Scientist: The target is a lipocalin-like domain-containing protein from the Terrabacteria group: MERRTPFVGTWDVVSSPDFDYDYLSMEVAPYVRLRQEGGRIVGNYQVGLQTGNLDGWLEGADRVVFSFEGMDELDPVNGAGTLSLKDDRLTFVLRYHQGDGFTYECERRR

The starting binder is a nanobody: QVQLQESGGGLVQPGGSLRLSCAASGLTFSIHPMGWFRQAPGKEREFVAMISPSGGNTDYADSVKGRFTISRDNGKNTVYLQMDSLKPEDTAVYYCAAKLGVAFADMLESRVASWGQGTQVTVSS

Folding the sequences together gives this model.
Amino acid sequence: MERRTPFVGTWDVVSSPDFDYDYLSMEVAPYVRLRQEGGRIVGNYQVGLQTGNLDGWLEGADRVVFSFEGMDELDPVNGAGTLSLKDDRLTFVLRYHQGDGFTYECERRR
Amino acid sequence: QVQLQESGGGLVQPGGSLRLSCAASGLTFSIHPMGWFRQAPGKEREFVAMISPSGGNTDYADSVKGRFTISRDNGKNTVYLQMDSLKPEDTAVYYCAAKLGVAFADMLESRVASWGQGTQVTVSS
């Protein structure tokens, strides 16, 4: 039996300390989708007008540190971030290169 | 229903100073980059300055570097433009601008989602 991290799956963004939900759901229901590829955690997301891919690794049982690249509307962006898991709640953080950090609170889709 | 309202324009002598304010409503102000553009008579609207959501990063047109300072107060949903050492060439209508994105990237006129109505700055003797 292959052991899979609890991060794998699709997570719906349900709130943010930084954004109103109306903004986050402007184009699609906001989400982050995660999968495991060997020792890496990889995925893609859309939150409001920001889309991208992430690539990272576990730091302990409940944290992923990643880099990302994507789009903010028509502007290419990149940066770093974290995923933190506690009590079936995922906290997703994007920190933009030369920019600011934003936090999204997520629940597992199902 | 984002609304931006500029104030603080007026008539000033060369070498003088003005402080423009832009009050914002209908958006989560603290997540969006903000900027200032200006349009002189007979000219296209041009970029003046921009500031990141937190205020940690700023950028300026070369023509105003060292003389203008952009700032913001996220508690008051307001962005400011301090204009010092004013020249007749600074005479223009000044517009507050907001993007719908969150990243600190070049603020092209085509990327602006919301504009204020403008405030007139006139620099003359």
């Amino acid at each position: 039996m292959e052991r899979r991290t609890p991060f794998v799956g699709t997570w719906d963004v349900v709130s943010s300390p930084d954004f109103d939900y109306d903004y986050l759901s402007m184009e699609v229901a906001p989400y982050v989708r995660l999968r495991q590829e060997g020792g890496r955690i990889v995925g893609n997301y859309q939150v409001g007008l920001q889309t991208g891919n992430l690539d990272g690794w576990l730091e302990g049982a409940d944290r992923v540190v990643f880099s990302f690249e994507g789009m903010d509307e028509l502007d290419p962006v990149n940066g770093a971030g974290t995923l933190s898991l506690k009590d079936d709640r995922l906290t997703f953080v994007l920190r933009y290169h030369q920019g600011d950090g934003f936090t999204y609170e997520c629940e597992r889709r199902r | 229903q984002v609304q931006l309202q500029e104030s603080g324009g007026g008539l000033v002598q060369p070498g003088g100073s003005l402080r423009l304010s832009c009050a914002a409503s209908g958006l989560t102000f603290s997540i969006h980059p903000m900027g200032w553009f200006r349009q002189a008579p007979g000219k296209e609207r041009e970029f003046v300055a921009m500031i990141s959501p937190s205020g940690g990063n700023t950028d300026y047109a070369d023509s105003v570097k060292g003389r203008f300072t952009i700032s913001r107060d996220n508690g008051k949903n307001t962005v400011y433009l301090q204009m010092d050492s004013l020249k007749p060439e600074d005479t223009a209508v000044y517009y507050c601008a907001a993007k719908l994105g969150v990243a600190f990237a070049d603020m092209l006129e085509s990327r602006v989602a919301s504009w204020g109505q403008g405030t007139q700055v006139t620099v003359s003797s």

Where do they meet?

Colleague: The target offers an aromatic patch of F19, Y23, Y96 and F102, with acidic D72, E73, D75 and D100 nearby. The binder's CDR1 lies against target F19 and Y23, and CDR2 against target D100. CDR3 sets V102 among the aromatics and pairs K99 and R111 with target D75. Numbering is sequential along each chain, with no antibody scheme. All structures and binding effects here are computed guesses, not measurements.

Scientist: Do I31T, P53I and K99R make a better binder?

Colleague: Yes, by prediction, and this candidate becomes the baseline. T31 keeps target F19 but gives up target F102, which I53 picks up. R99 preserves the salt bridge to target D75. The I53 backbone and S52 gain hydrogen bonds to target D100, and the G101 backbone gains one to target E73, while contacts with target D20 and Y23 lapse. No substitution can take sole credit.

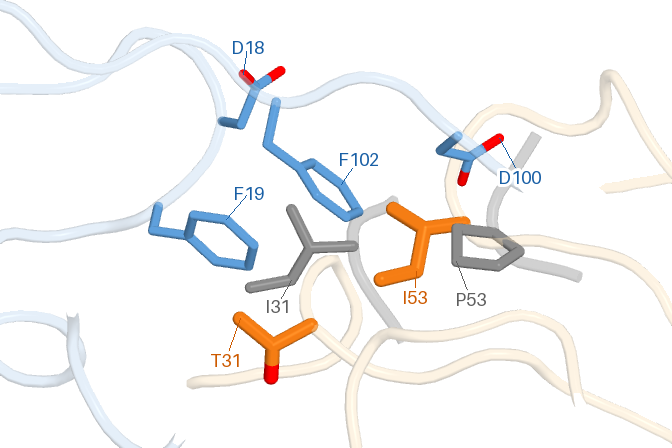
I31T and P53I near target F19, D100 and F102, with old side chains gray, new ones orange and target residues blue. Only one of the repeated predictions is pictured each time, with dashes for its possible hydrogen bonds; the description keeps to bonds found in a majority of the models.

Scientist: How does a candidate with L27F, S30Y and G101F bind compared with that baseline?

Colleague: Far more weakly, the prediction says, with no reliable pose. In CDR1, L27 and S30 make little contact, whereas G101 bonds to target E73. A ring may not fit where glycine brings the backbone so close.

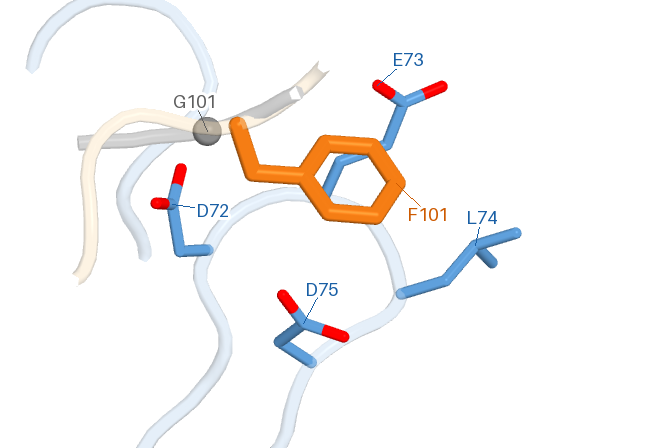
G101F beside target D72, E73, L74 and D75.

Scientist: Gain, loss or no change from S54N and F104L?

Colleague: A predicted loss. L104 packs against target D75 and V77, whereas F104 only grazes the target. But N54 gives up serine's side-chain and backbone bonds to target D100, and the I53 and G101 backbone bonds go too. The new contacts apparently don't compensate.

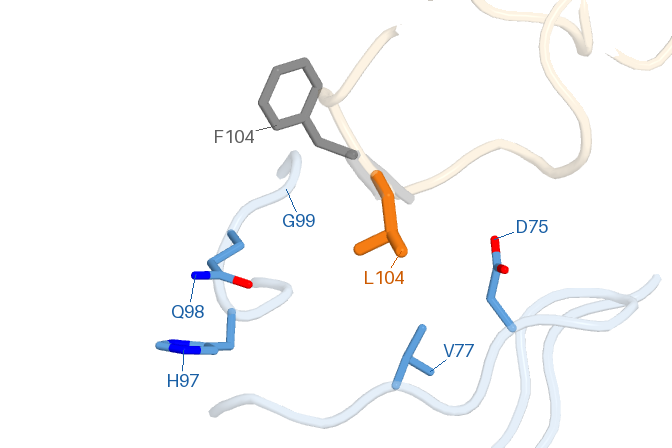
F104L with target D75, V77, Q98 and G99.

Scientist: Would you expect S52K, R99K and L100T to bind less well than the baseline?

Colleague: Yes, much weaker binding is expected. K52 trades a hydrogen bond for a salt bridge with target D100, and T100 bonds to target D75 where leucine makes little contact. However, K99 loses target D75, the pose shifts, and I53 and S54 lose their backbone bonds. Lysine does reach that aspartate in the starting design, so the combination may be responsible.

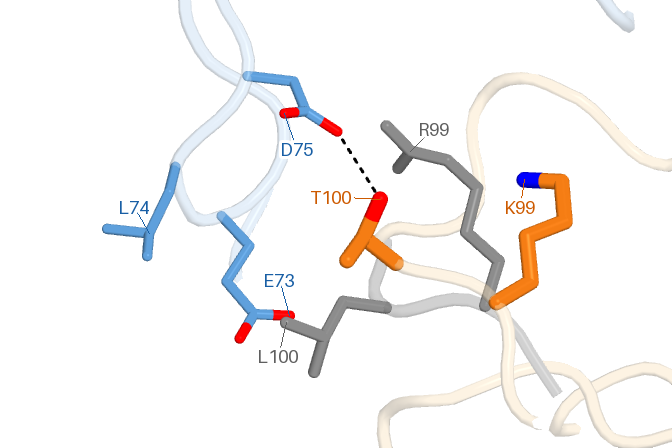
L100T and R99K near target E73, L74 and D75.

Scientist: Any binding penalty from N57I and A105L?

Colleague: None; they're a predicted bonus, and both join the baseline. I57 rests on target G99, as the asparagine does. L105 packs against target D75, which the alanine doesn't steadily touch. Extra nonpolar surface plausibly helps without disturbing the hydrogen bonds.

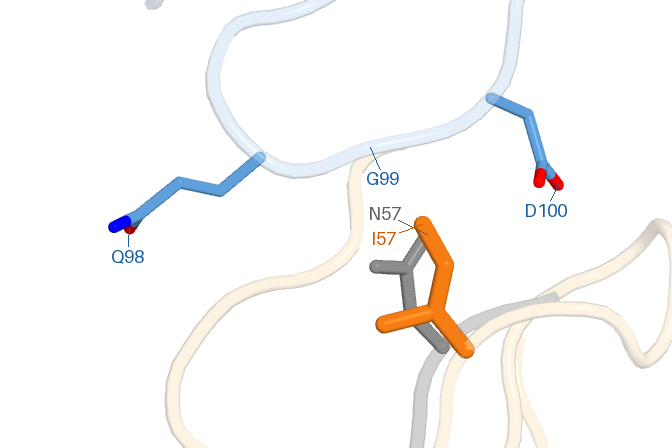
N57I against target Q98, G99 and D100.

Scientist: Do T31F and I53K improve on the new baseline?

Colleague: No, the predicted binder is worse. F31 extends threonine's contact with target F19 to D20 and Y23. K53 keeps isoleucine's contacts, reaches target F19 and bonds to the backbone of target D18. These added contacts don't explain the decline.

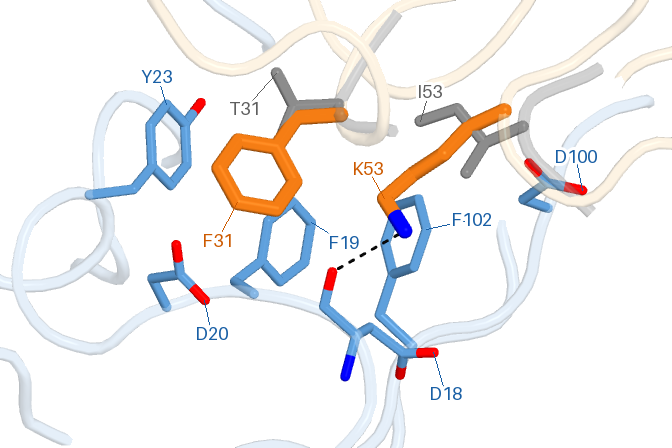
I53K and T31F among target D18, F19, D20, Y23 and F102.

Scientist: How does binding compare with I53H and V102T?

Colleague: It's modelled as far weaker. T102 adds a hydrogen bond to target D72 and touches target Y23, but loses valine's packing on target Q50, Y96 and F102. A hydroxyl probably suits that aromatic patch less than a methyl. H53 reaches target D18, while backbone bonds from positions 53 and 54 to target D100 disappear, as does the S52 bond.

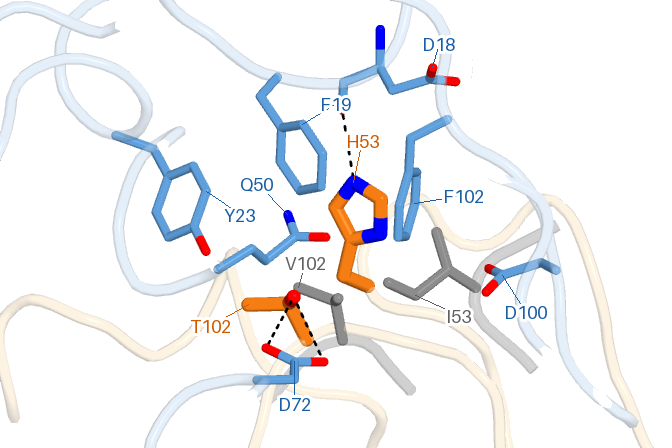
V102T and I53H near target F19, Y23, D72, D100 and F102.

Scientist: Gain or loss from I57F and G101V?

Colleague: A large predicted loss, and no dependable pose emerges. In the baseline, I57 lies on target G99 and G101 bonds to target E73. Branched valine may crowd that backbone approach, though F57 could also contribute.

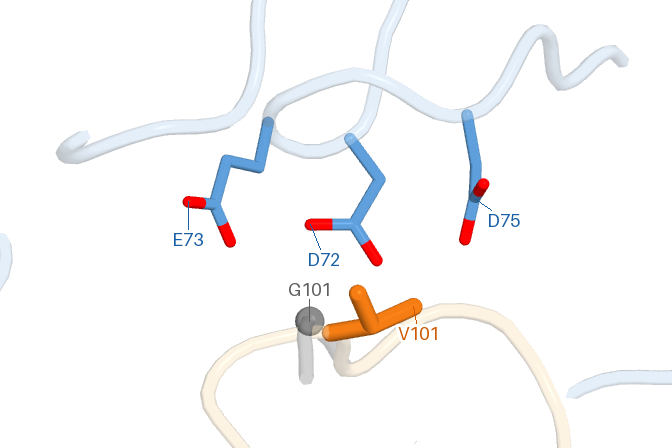
G101V beside target D72, E73 and D75.

Scientist: Would you anticipate weaker binding with S54Y and I57V?

Colleague: Yes, the prediction is much weaker. Y54 leaves target D100 for D18, and the I53 backbone bond goes too. The shorter V57 loses target G99 and only brushes target D100. CDR2 seems to need its hold on that aspartate.

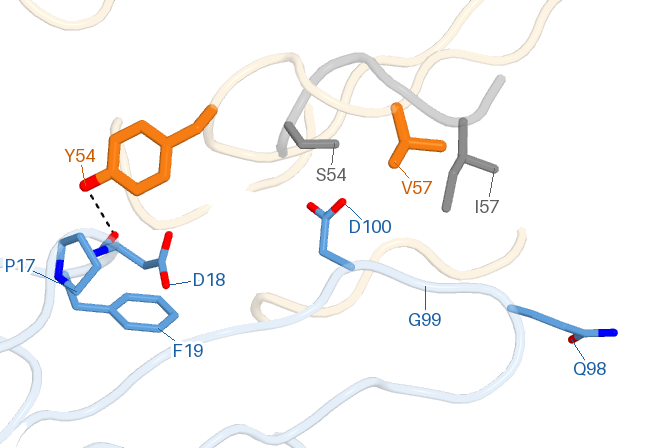
S54Y and I57V near target D18, G99 and D100.

Scientist: Is there a penalty for S52Y and S54N?

Colleague: Yes, a heavy computed one. Both serines hydrogen-bond to target D100, but Y52 barely reaches it and N54 has no lasting contact. The pose moves, and I53 loses target D100 and F102. Small hydroxyl side chains probably let the loop close around the carboxylate.

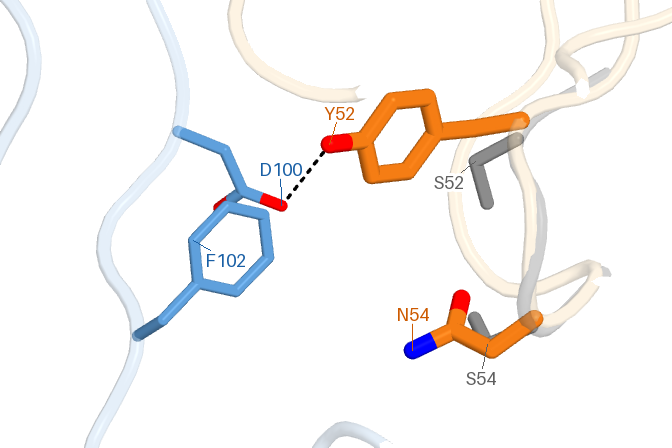
S52Y and S54N with target D100 and F102, the old binder overlaid on the new pose.

Scientist: Do S54F and L105N give a better binder?

Colleague: No, a worse one by prediction. F54 packs on target D18, D100 and F102, but the bonds from both serines to target D100 vanish. N105 only skims target D75, where leucine packs. Either change could account for it.

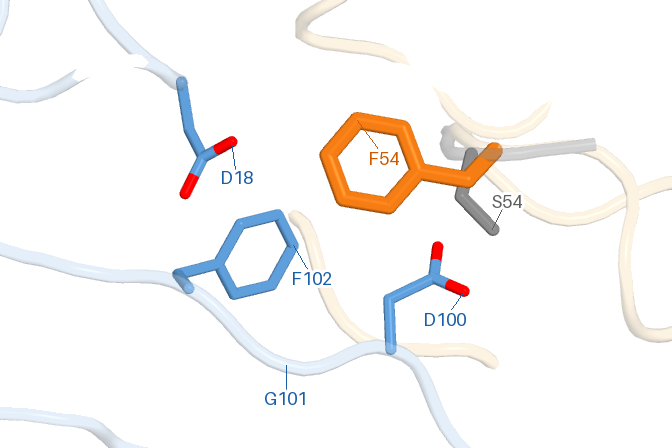
S54F among target D18, D100 and F102.

Scientist: Describe binding with S52Q and R99Y.

Colleague: It's predicted to be far weaker than the baseline's. Q52 leaves target D100 for F19, and uncharged Y99 cannot keep the salt bridge to target D75. The binder settles differently, perhaps because CDR2 and CDR3 each lose an anchor.

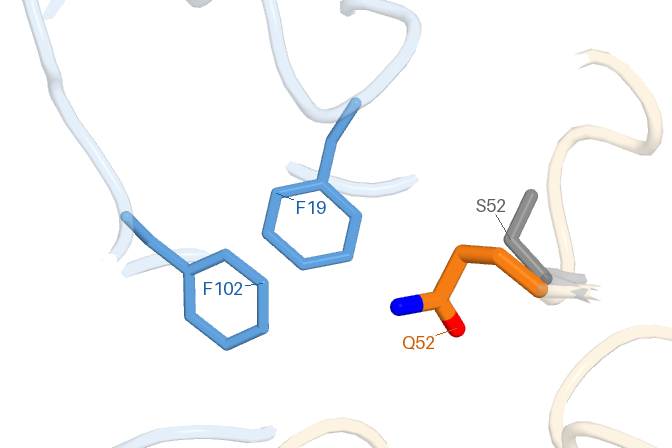
S52Q near target F19 and F102, the old binder overlaid on the new pose.

Scientist: Gain, loss or no change from R99K, A103G and R111P?

Colleague: A large computed loss, without a trustworthy pose. In the baseline, both arginines pair with target D75, while A103 packs on target D72 and Y96 and bonds to that aspartate through its backbone. Glycine removes the methyl and proline removes a charge, so several supports probably weaken together.

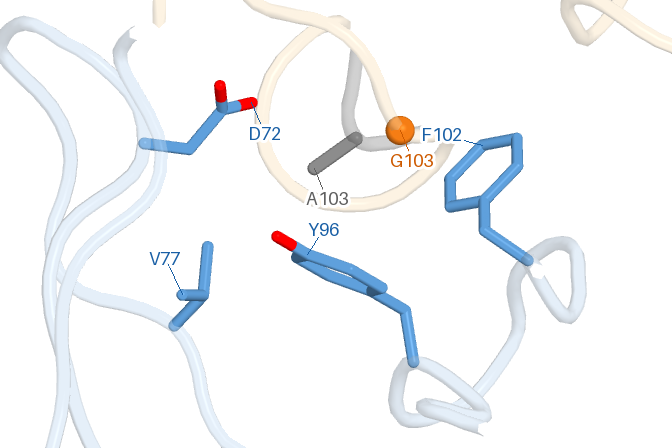
A103G near target D72, Y96 and F102, the variant overlaid on the earlier pose.

Scientist: Should L105I and R111G bind less well?

Colleague: Yes, far less well is the expectation. I105 still packs on target D75, but G111 loses arginine's salt bridge there and its packing on target L74. R99 gains a salt bridge to target D72, while G101 loses its bond to target E73. The missing arginine is the likelier cause.

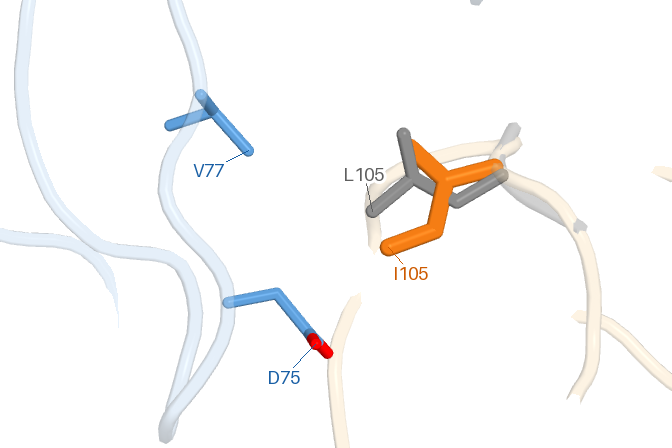
L105I beside target D75 and V77.

Scientist: Any penalty from V102P and R111N?

Colleague: A severe predicted one, with no convincing pose. Proline lacks a backbone NH, so it presumably cannot keep valine's bond to target D72. Neutral asparagine cannot replace arginine's salt bridge to target D75.

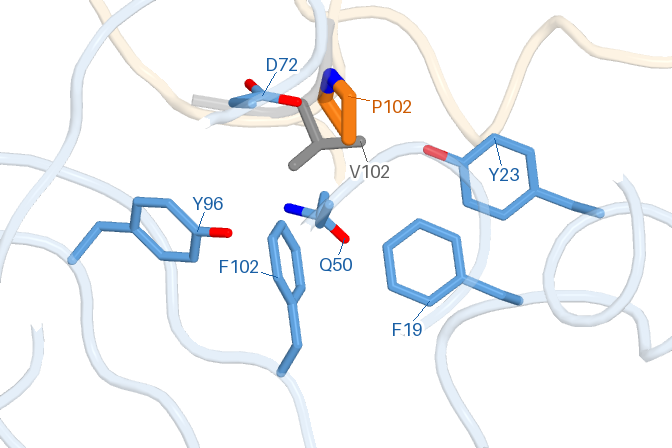
V102P among target F19, Q50, D72, Y96 and F102.

Scientist: Do T31S and G101Y make the binder better?

Colleague: No, far worse in the prediction, which cannot place it reliably. Serine drops a methyl from the threonine that packs on target F19. Tyrosine adds a ring where glycine bonds to target E73, which looks the greater disturbance.

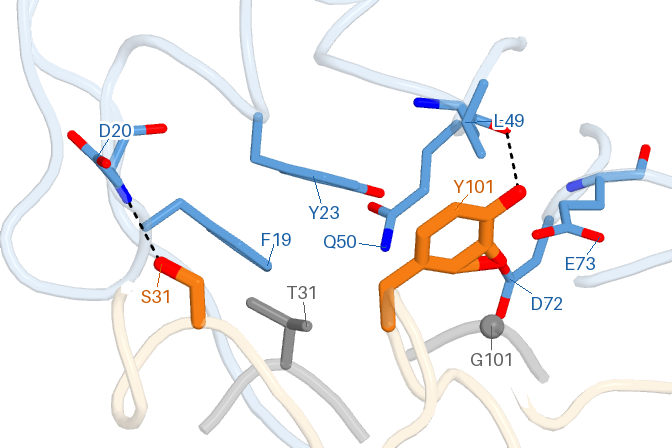
G101Y and T31S near target F19, Y23, D72 and E73.

Scientist: How does the candidate with G101S and F104Y compare?

Colleague: Its modelled binding is much weaker. S101 loses the backbone bond and only grazes target D72, E73 and D75. Y104 loses phenylalanine's faint touch on target Q98 and G99. Even a small side chain at 101 may be too much, though no candidate tests that alone.

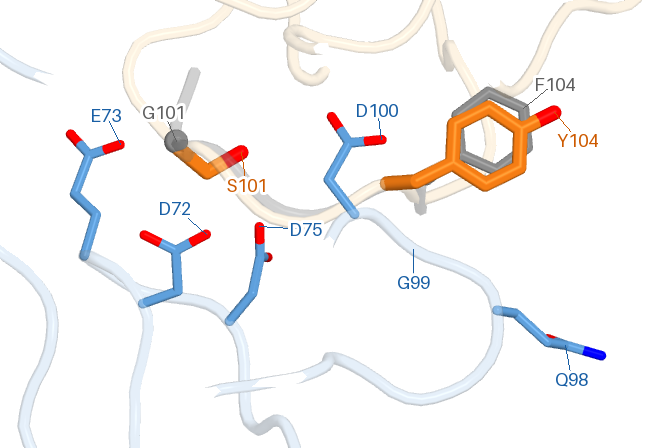
F104Y and G101S near target D72, E73, D75, Q98 and G99.

Scientist: Gain, loss or no change from H32R and D106P?

Colleague: A predicted gain, and both are kept. H32 has no steady contact in the baseline, whereas R32 forms a salt bridge with target E73. Neither residue at 106 holds the target, though proline removes a negative charge from a binder facing an acidic site and may stiffen CDR3. Either substitution could be helping.

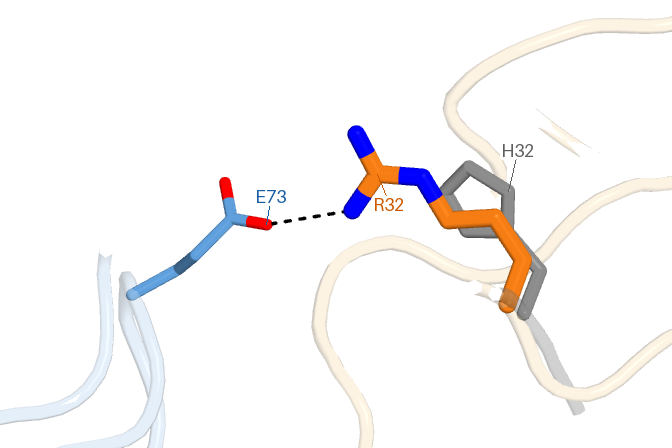
H32R with target E73.

Scientist: Which design is best overall?

Colleague: That candidate, which carries I31T, H32R, P53I, N57I, K99R, A105L and D106P. Its modelled interface is confident, and it is predicted to bind far better than the start.

Its sequence is: QVQLQESGGGLVQPGGSLRLSCAASGLTFSTRPMGWFRQAPGKEREFVAMISISGGITDYADSVKGRFTISRDNGKNTVYLQMDSLKPEDTAVYYCAARLGVAFLPMLESRVASWGQGTQVTVSS

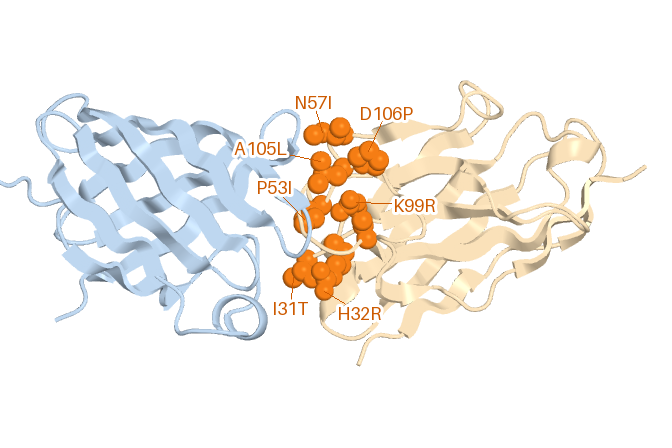
The whole final complex, with the target pale blue, the binder pale orange and side chains that differ from the start as orange spheres.

Scientist: So what does this target want from a binder?

Colleague: The predictions favor arginines facing its acidic loop region: R99 and R111 at target D75, and R32 at target E73. They favor glycine at 101, then small nonpolar V102 and A103, whose backbones bond to target D72 while their side chains meet the aromatics. In CDR2, they favor small hydroxyls, S52 and S54, holding target D100 with the I53 backbone. T31 packs on target F19, and aliphatic I53, I57 and L105 complete the packing.

Since substitutions come in groups, each preference is an inference. The predictions argue against any side chain at 101, larger residues at 52 or 54, threonine or proline at 102, and losing the charge at 99 or 111. New contacts don't appear to repay the loss of those anchors.